# Mutations in a nanobody directed at a DUF2442 protein

The target is the DUF2442 domain-containing protein from Lentzea albidocapillata.

Target sequence: MTSAQETTNQPQQRRRIECKDALGRARTLEVFLNDEGRLCLSVPVGGSAQLDWFDVDVLSAYVDVLRRQMPGTGAW

Starting nanobody, numbered sequentially along the chain: QVQLVESGGGLVRTGGSLRLSCAASGSFSRISMVKWYRQAPGLQREWIATIIREDDIFYASSVEGRFTGSRENEETVYLYLNNLEPEDTAVYYCEVSIRALRRDYWGQGTQVTVSS

Co-folded model of the target and the binder:
Amino acid sequence: MTSAQETTNQPQQRRRIECKDALGRARTLEVFLNDEGRLCLSVPVGGSAQLDWFDVDVLSAYVDVLRRQMPGTGAW
Amino acid sequence: QVQLVESGGGLVRTGGSLRLSCAASGSFSRISMVKWYRQAPGLQREWIATIIREDDIFYASSVEGRFTGSRENEETVYLYLNNLEPEDTAVYYCEVSIRALRRDYWGQGTQVTVSS
Repeated sequence: MTSAQETTNQPQQRRRIECKDALGRARTLEVFLNDEGRLCLSVPVGGSAQLDWFDVDVLSAYVDVLRRQMPGTGAW
Repeated sequence: QVQLVESGGGLVRTGGSLRLSCAASGSFSRISMVKWYRQAPGLQREWIATIIREDDIFYASSVEGRFTGSRENEETVYLYLNNLEPEDTAVYYCEVSIRALRRDYWGQGTQVTVSS
């Protein structure tokens, strides 16, 4: 029987997307939910993440999945 | 150009298993991302799984632990349905994204019926 003490799903599991910064260097954009249930984007140093069309689709998929996990009636 | 064929549905008893497949045909049919959905009669379509990469697979809570997505090759993906229950009865759809064509494609749906 499944129990409530299962260590499933980390709420802060970070999904990584390859991107380029403003200088064209290979970097990573991270997407995750924080402890407050907010969707967070961790962008490269300099504040720019340049995505090609496929990485946009990957970002969209991560956002869609994480949005379904966001609290709908939580302590906002 | 690209034709998407779903198969593997059928009638199965409670506790049984099925393997659904979603196959793309065409000279440019390399699947980049797959989403699986199902729709039971009178209900809204339900997302059940997204497969981005071999280690990037997400499941709805209603099927997690029972359903497993996988890739067979560049043109075919599977959804393994285990420990089926009557509430899993639905038409199952795949939606595939093909990066080379910049398009998404939908299968025609395959019926899964779980009897008690």

All structures and effects described here come from computation, and none has been measured experimentally.

## Step 1: F58T/R99N

F58T/R99N is expected to weaken the complex with the target. In the starting binder, F58 in CDR2 lies against target R15, Y62 and V65, while R99 in CDR3 forms a salt bridge with target D52 and rests on F54. The shorter polar replacements probably cannot cover these surfaces, although the variant cannot be placed reliably and the two effects cannot be separated. The starting sequence remains the working design.

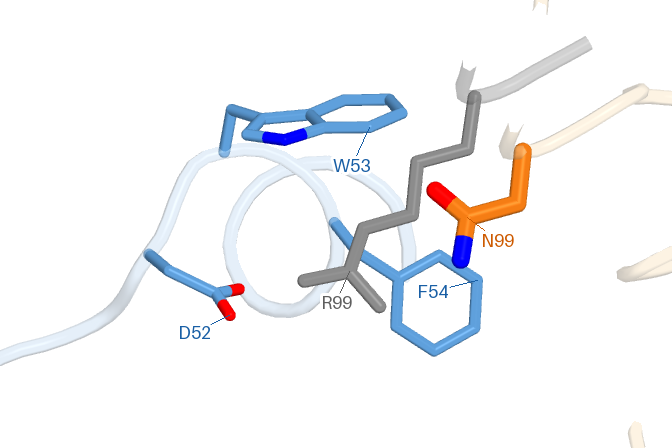
R99N near target D52, W53 and F54, with the old side chain in gray, the new one in orange and target residues in blue. Dashes in these pictures mark polar contacts in a single prediction; some don't hold up in repeat predictions, and the text doesn't count them.

## Step 2: I52L/D56W

Predicted binding after I52L/D56W is weaker, and the pair is dropped. Both original CDR2 residues touch target Y62, and binder D56 also hydrogen-bonds to it. A bulky tryptophan or a differently branched leucine may fit poorly around that ring, but there is no dependable model of the complex to show which.

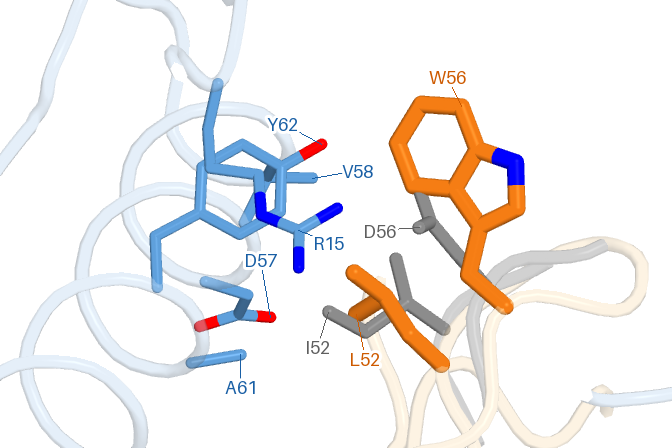
I52L/D56W with target R15, D57, V58, A61 and Y62.

## Step 3: I52S

I52S yields a binder predicted to grip the target less firmly than the working design, which stays unchanged. The variant's binding mode is uncertain. Serine removes most of the hydrocarbon that meets target Y62, suggesting that this position needs nonpolar bulk.

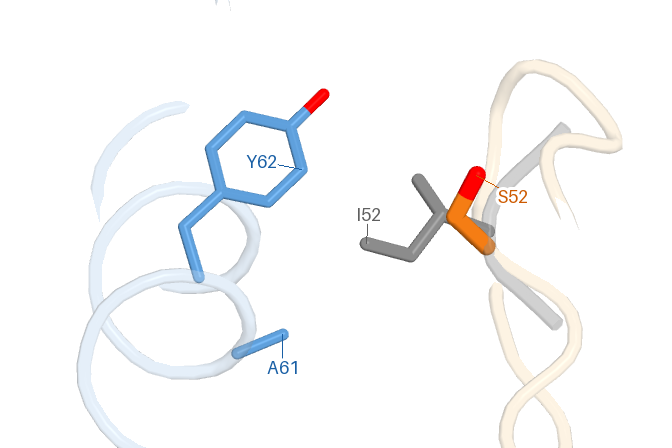
I52S laid onto the earlier design's pose, beside target A61 and Y62.

## Step 4: R99K

R99K is expected to leave the complex about as stable as before and is not adopted. Lysine gives up the salt bridge to target D52 but lies against both W53 and F54. A long side chain beside these rings may matter more than that particular charge pair.

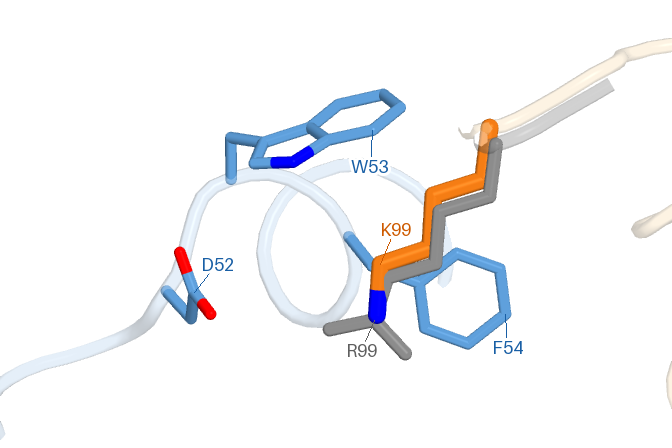
R99K with target D52, W53 and F54.

## Step 5: F28N/D104H

Modelled binding after F28N/D104H is stronger, and this variant becomes the working design. Binder position 28 in CDR1 has no persistent target contact before or after. In CDR3, D104 also has none, whereas H104 packs against target W53 and D57 and hydrogen-bonds to D57. Binder S97 gains a hydrogen bond to the same aspartate, and binder I52 reaches target V58. Replacing a negative charge with a hydrogen-bond donor near an acidic residue is a plausible explanation, though F28N may contribute indirectly.

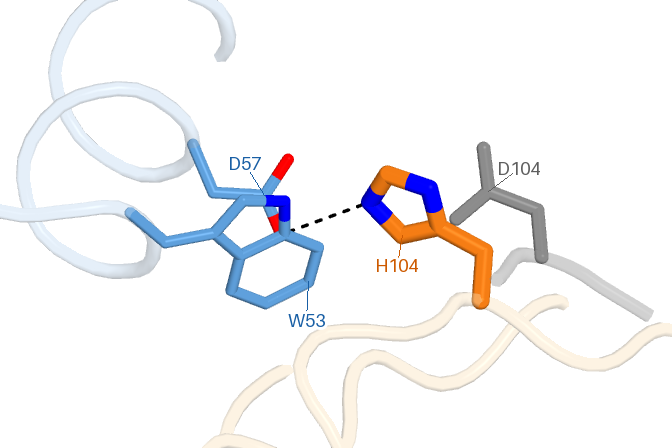
D104H beside target W53 and D57.

## Step 6: S32E/R53V

S32E/R53V gives a binder with a looser predicted grip and is discarded. In CDR1, E32 touches target F54 as serine does. In CDR2, V53 trades a hydrogen bond to target Y62 for packing against F54 and V58. Binder M33, I52 and S97 lose their contacts with target A61, V58 and D57, respectively, so the local gain may come at the expense of the wider fit.

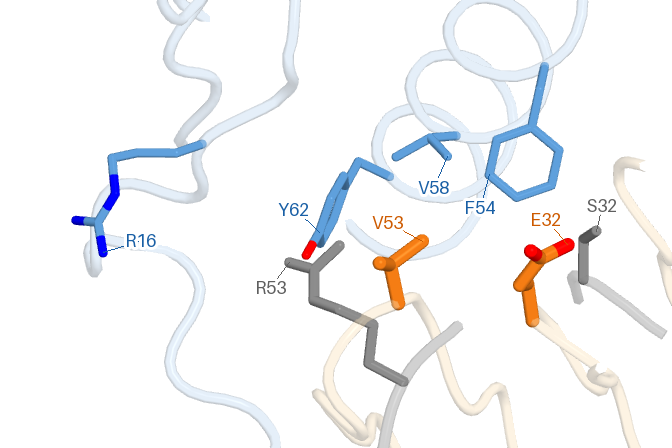
S32E/R53V with target R16, F54, V58 and Y62.

## Step 7: D56I

D56I is expected to have little effect on the strength of the complex and is not kept. Binder D56 makes a salt bridge with target R15 and a hydrogen bond to Y62, whereas isoleucine only grazes Y62. Binder R53 also loses its bond to that tyrosine. These polar interactions may do little more than repay the cost of shedding water.

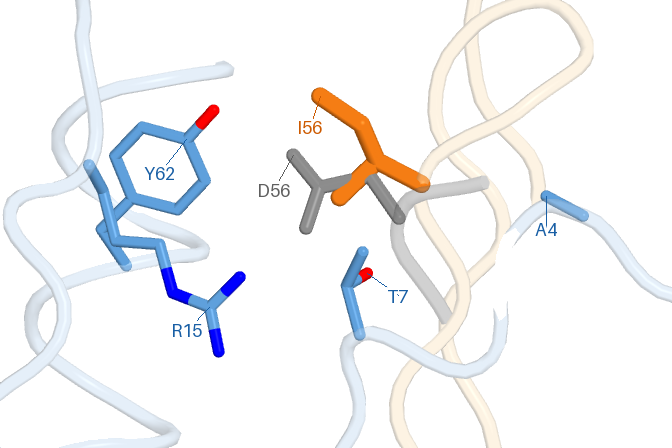
D56I with target A4, T7, R15 and Y62.

## Step 8: F58V/S97G

Computed binding after F58V/S97G is much weaker, so the working design stands. Of the phenylalanine's target partners, R15, Y62 and V65, valine retains only V65. Glycine in CDR3 removes a hydrogen bond to target D57, and binder H104 stops packing against that residue. Lost aromatic coverage and a more flexible backbone could both contribute.

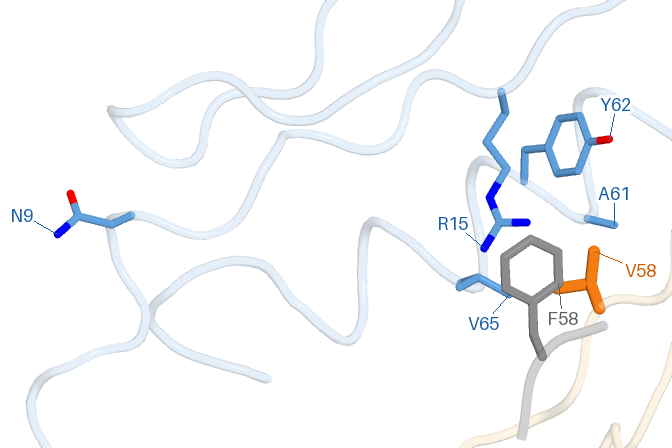
F58V with target N9, R15, A61, Y62 and V65.

## Step 9: R99K/H104R

R99K/H104R yields a binder predicted to hold the target less firmly and is set aside. K99 forms salt bridges with target E18 and D55 in place of D52 and D55, R104 forms one with target D57, and binder R102 gains one with target D52. However, binder M33, W47 and S97 lose contact with target A61, V65 and D57, respectively. Since R99K alone is roughly neutral in step 4, H104R is the likelier cause, though it is not tested alone.

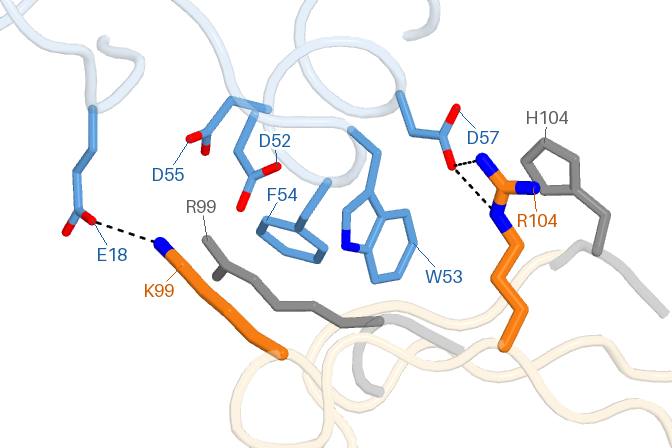
R99K/H104R with target E18, D52, W53, F54, D55 and D57.

## Step 10: S97A

S97A is expected to leave binding essentially unchanged, and serine is retained. Alanine cannot hydrogen-bond to target D57 and only brushes it. That bond therefore appears dispensable, which points to F58V, or to glycine itself, as the problem in step 8.

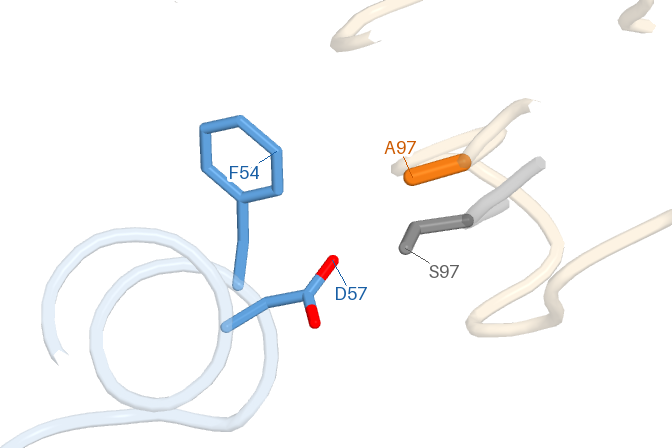
S97A beside target F54 and D57.

## Step 11: R53S

Predicted binding after R53S is about the same, and the mutation is not carried forward. Serine loses the hydrogen bond to target Y62 and finds no lasting replacement. As in step 7, hydrogen bonding to this tyrosine seems to add little.

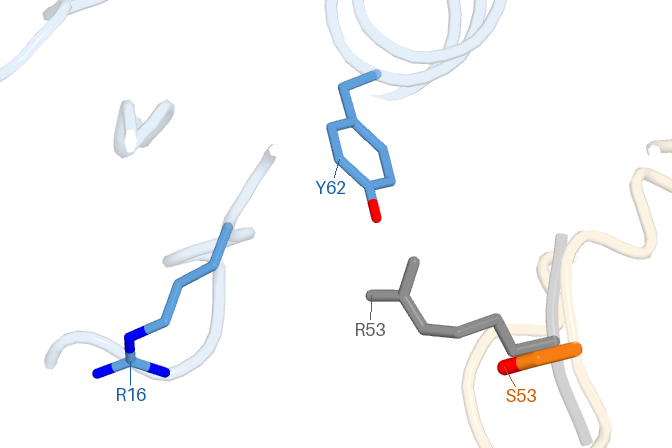
R53S with target R16 and Y62.

## Step 12: R102I

R102I produces a binder with a weaker modelled grip and is dropped. Both arginine and isoleucine at this CDR3 position rest on target W53, so the local contact does not explain the result. Binder M33, W47 and S97 lose the same contacts as in step 9, which suggests a shift in how the whole binder sits.

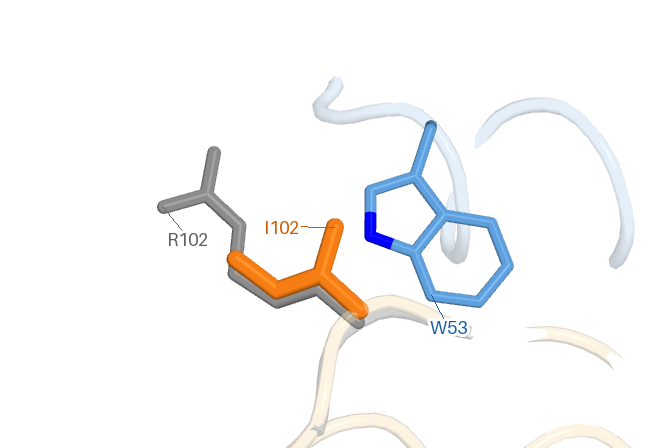
R102I beside target W53, with the old binder laid onto the new pose.

## Step 13: M33H

M33H is expected to strengthen the complex and joins the working design. Methionine in CDR1 touches target F54, D57, V58 and A61, while histidine keeps the packing against A61 and hydrogen-bonds to D57. Binder K35 gains a salt bridge with target D64, and binder T50 and R53 settle against target V65 and Y62. Other contacts lapse, including the salt bridge from binder R99 to target D52. A compact polar ring apparently suits this partly acidic helix face better than a flexible nonpolar chain.

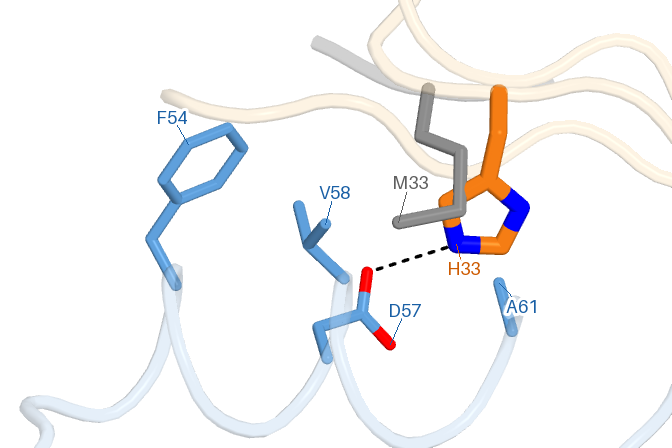
M33H with target F54, D57, V58 and A61.

## Step 14: S32G/I57V

Computed binding after S32G/I57V is stronger, and both mutations are carried forward. Glycine reduces the contact with target F54 to a light touch, and V57 in CDR2 skims target T8 and N9 just as isoleucine does. Binder F58 now reaches target L66, while binder R53 leaves target Y62. The direct contacts do not explain the gain, although smaller side chains might let the loops settle differently.

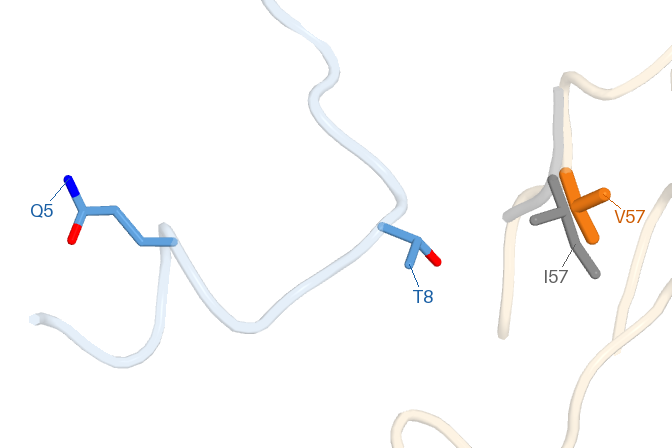
I57V near target Q5 and T8.

## Step 15: H33M/V57I

H33M/V57I yields a binder predicted to grip far less firmly, so neither reversion is kept. Methionine recovers its broader packing but loses the hydrogen bond to target D57, and binder I57 makes no stable contact. Binder T50, I52 and F58 disengage from target V65, A61 and N9, respectively. This agrees with the benefit of H33 in step 13, though V57I may share responsibility.

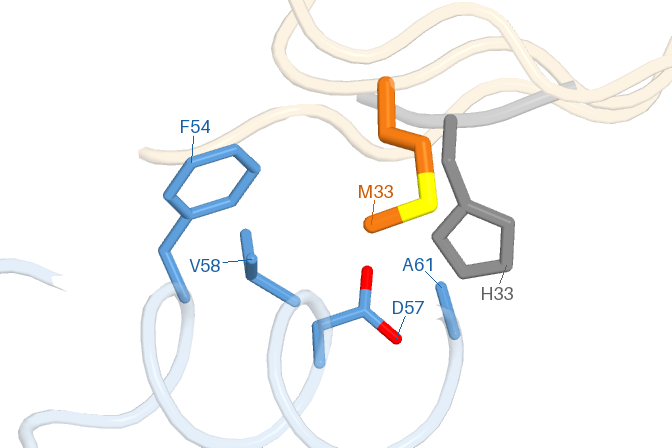
H33M with target F54, D57, V58 and A61.

## Step 16: I52W/F58M

I52W/F58M is expected to weaken the complex greatly and is discarded. In the working design, I52 sits against target A61 and Y62, and F58 spans target N9, R15, Y62, V65, L66 and Q69. Tryptophan may crowd the first site, and methionine lacks a flat ring for the second, but the variant has no trustworthy pose to confirm either idea.

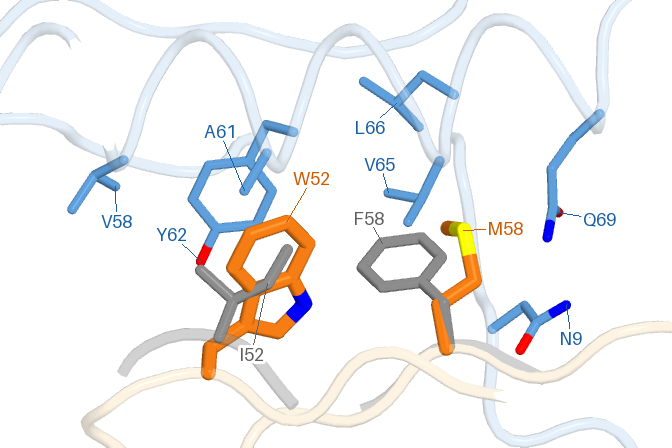
I52W/F58M laid onto the earlier design's pose, with target N9, V58, A61, Y62, V65, L66 and Q69.

## Step 17: F58R/R103Q

Predicted binding after F58R/R103Q is far weaker, and the working design is unchanged. The variant again cannot be positioned with confidence. Binder R103 in CDR3 has only a glancing contact with target W53, so F58R is the more probable cause: it would put a positive charge on a partly hydrophobic patch beside target R15.

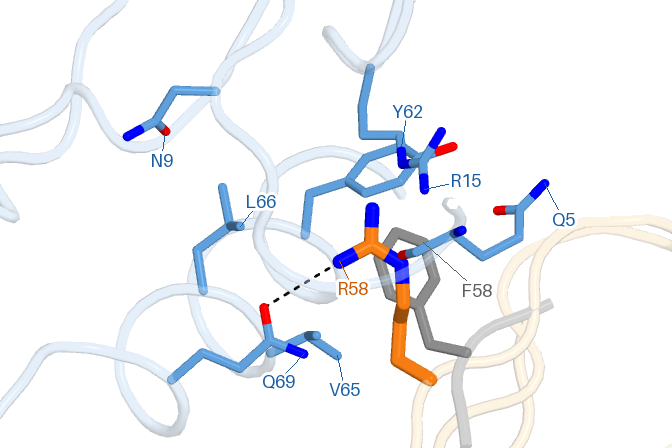
F58R with target Q5, N9, R15, Y62, V65, L66 and Q69.

## The final design: F28N/S32G/M33H/I57V/D104H

The best design is the one reached in step 14. Its predicted binding is far stronger than that of the starting nanobody, and its interface is modelled with moderate confidence.

Final sequence: QVQLVESGGGLVRTGGSLRLSCAASGSNSRIGHVKWYRQAPGLQREWIATIIREDDVFYASSVEGRFTGSRENEETVYLYLNNLEPEDTAVYYCEVSIRALRRHYWGQGTQVTVSS

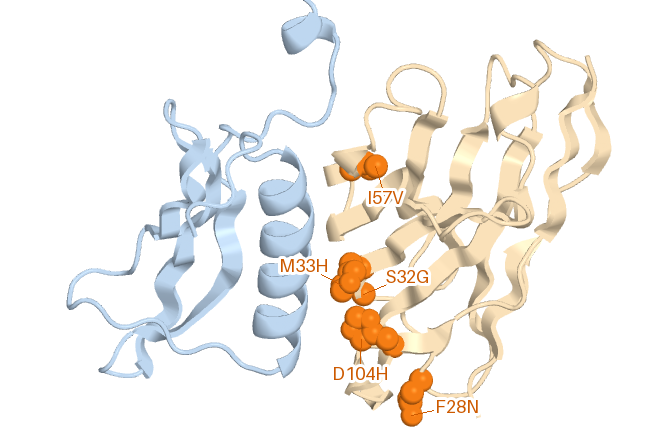
The final complex, with the target in pale blue, the binder in pale orange and side chains that differ from the start as orange spheres.

## What the predictions favor

The predictions favor a binder that covers the target's helical surface from W53 to Q69. Around target A61, Y62 and V65, they favor a medium-sized hydrophobic side chain at binder position 52 and phenylalanine at 58. Every variant replacing I52 or F58 fares worse, although F58 is never changed alone.

Target D57 appears best served by histidines that hydrogen-bond to it from binder positions 33 and 104, with the clearer evidence for H33. Beside target W53 and F54, long basic side chains are suitable: arginine or lysine at binder position 99, and arginine over isoleucine at 102. Binder G32 and V57 are favored as a pair.

The polar contacts of binder R53, D56 and S97 can each be given up at little predicted cost, and extra salt bridges do not guarantee a gain. The changes to avoid are those that shrink, crowd or charge the hydrophobic pair in CDR2, or that add a local contact while loosening the fit along the helix.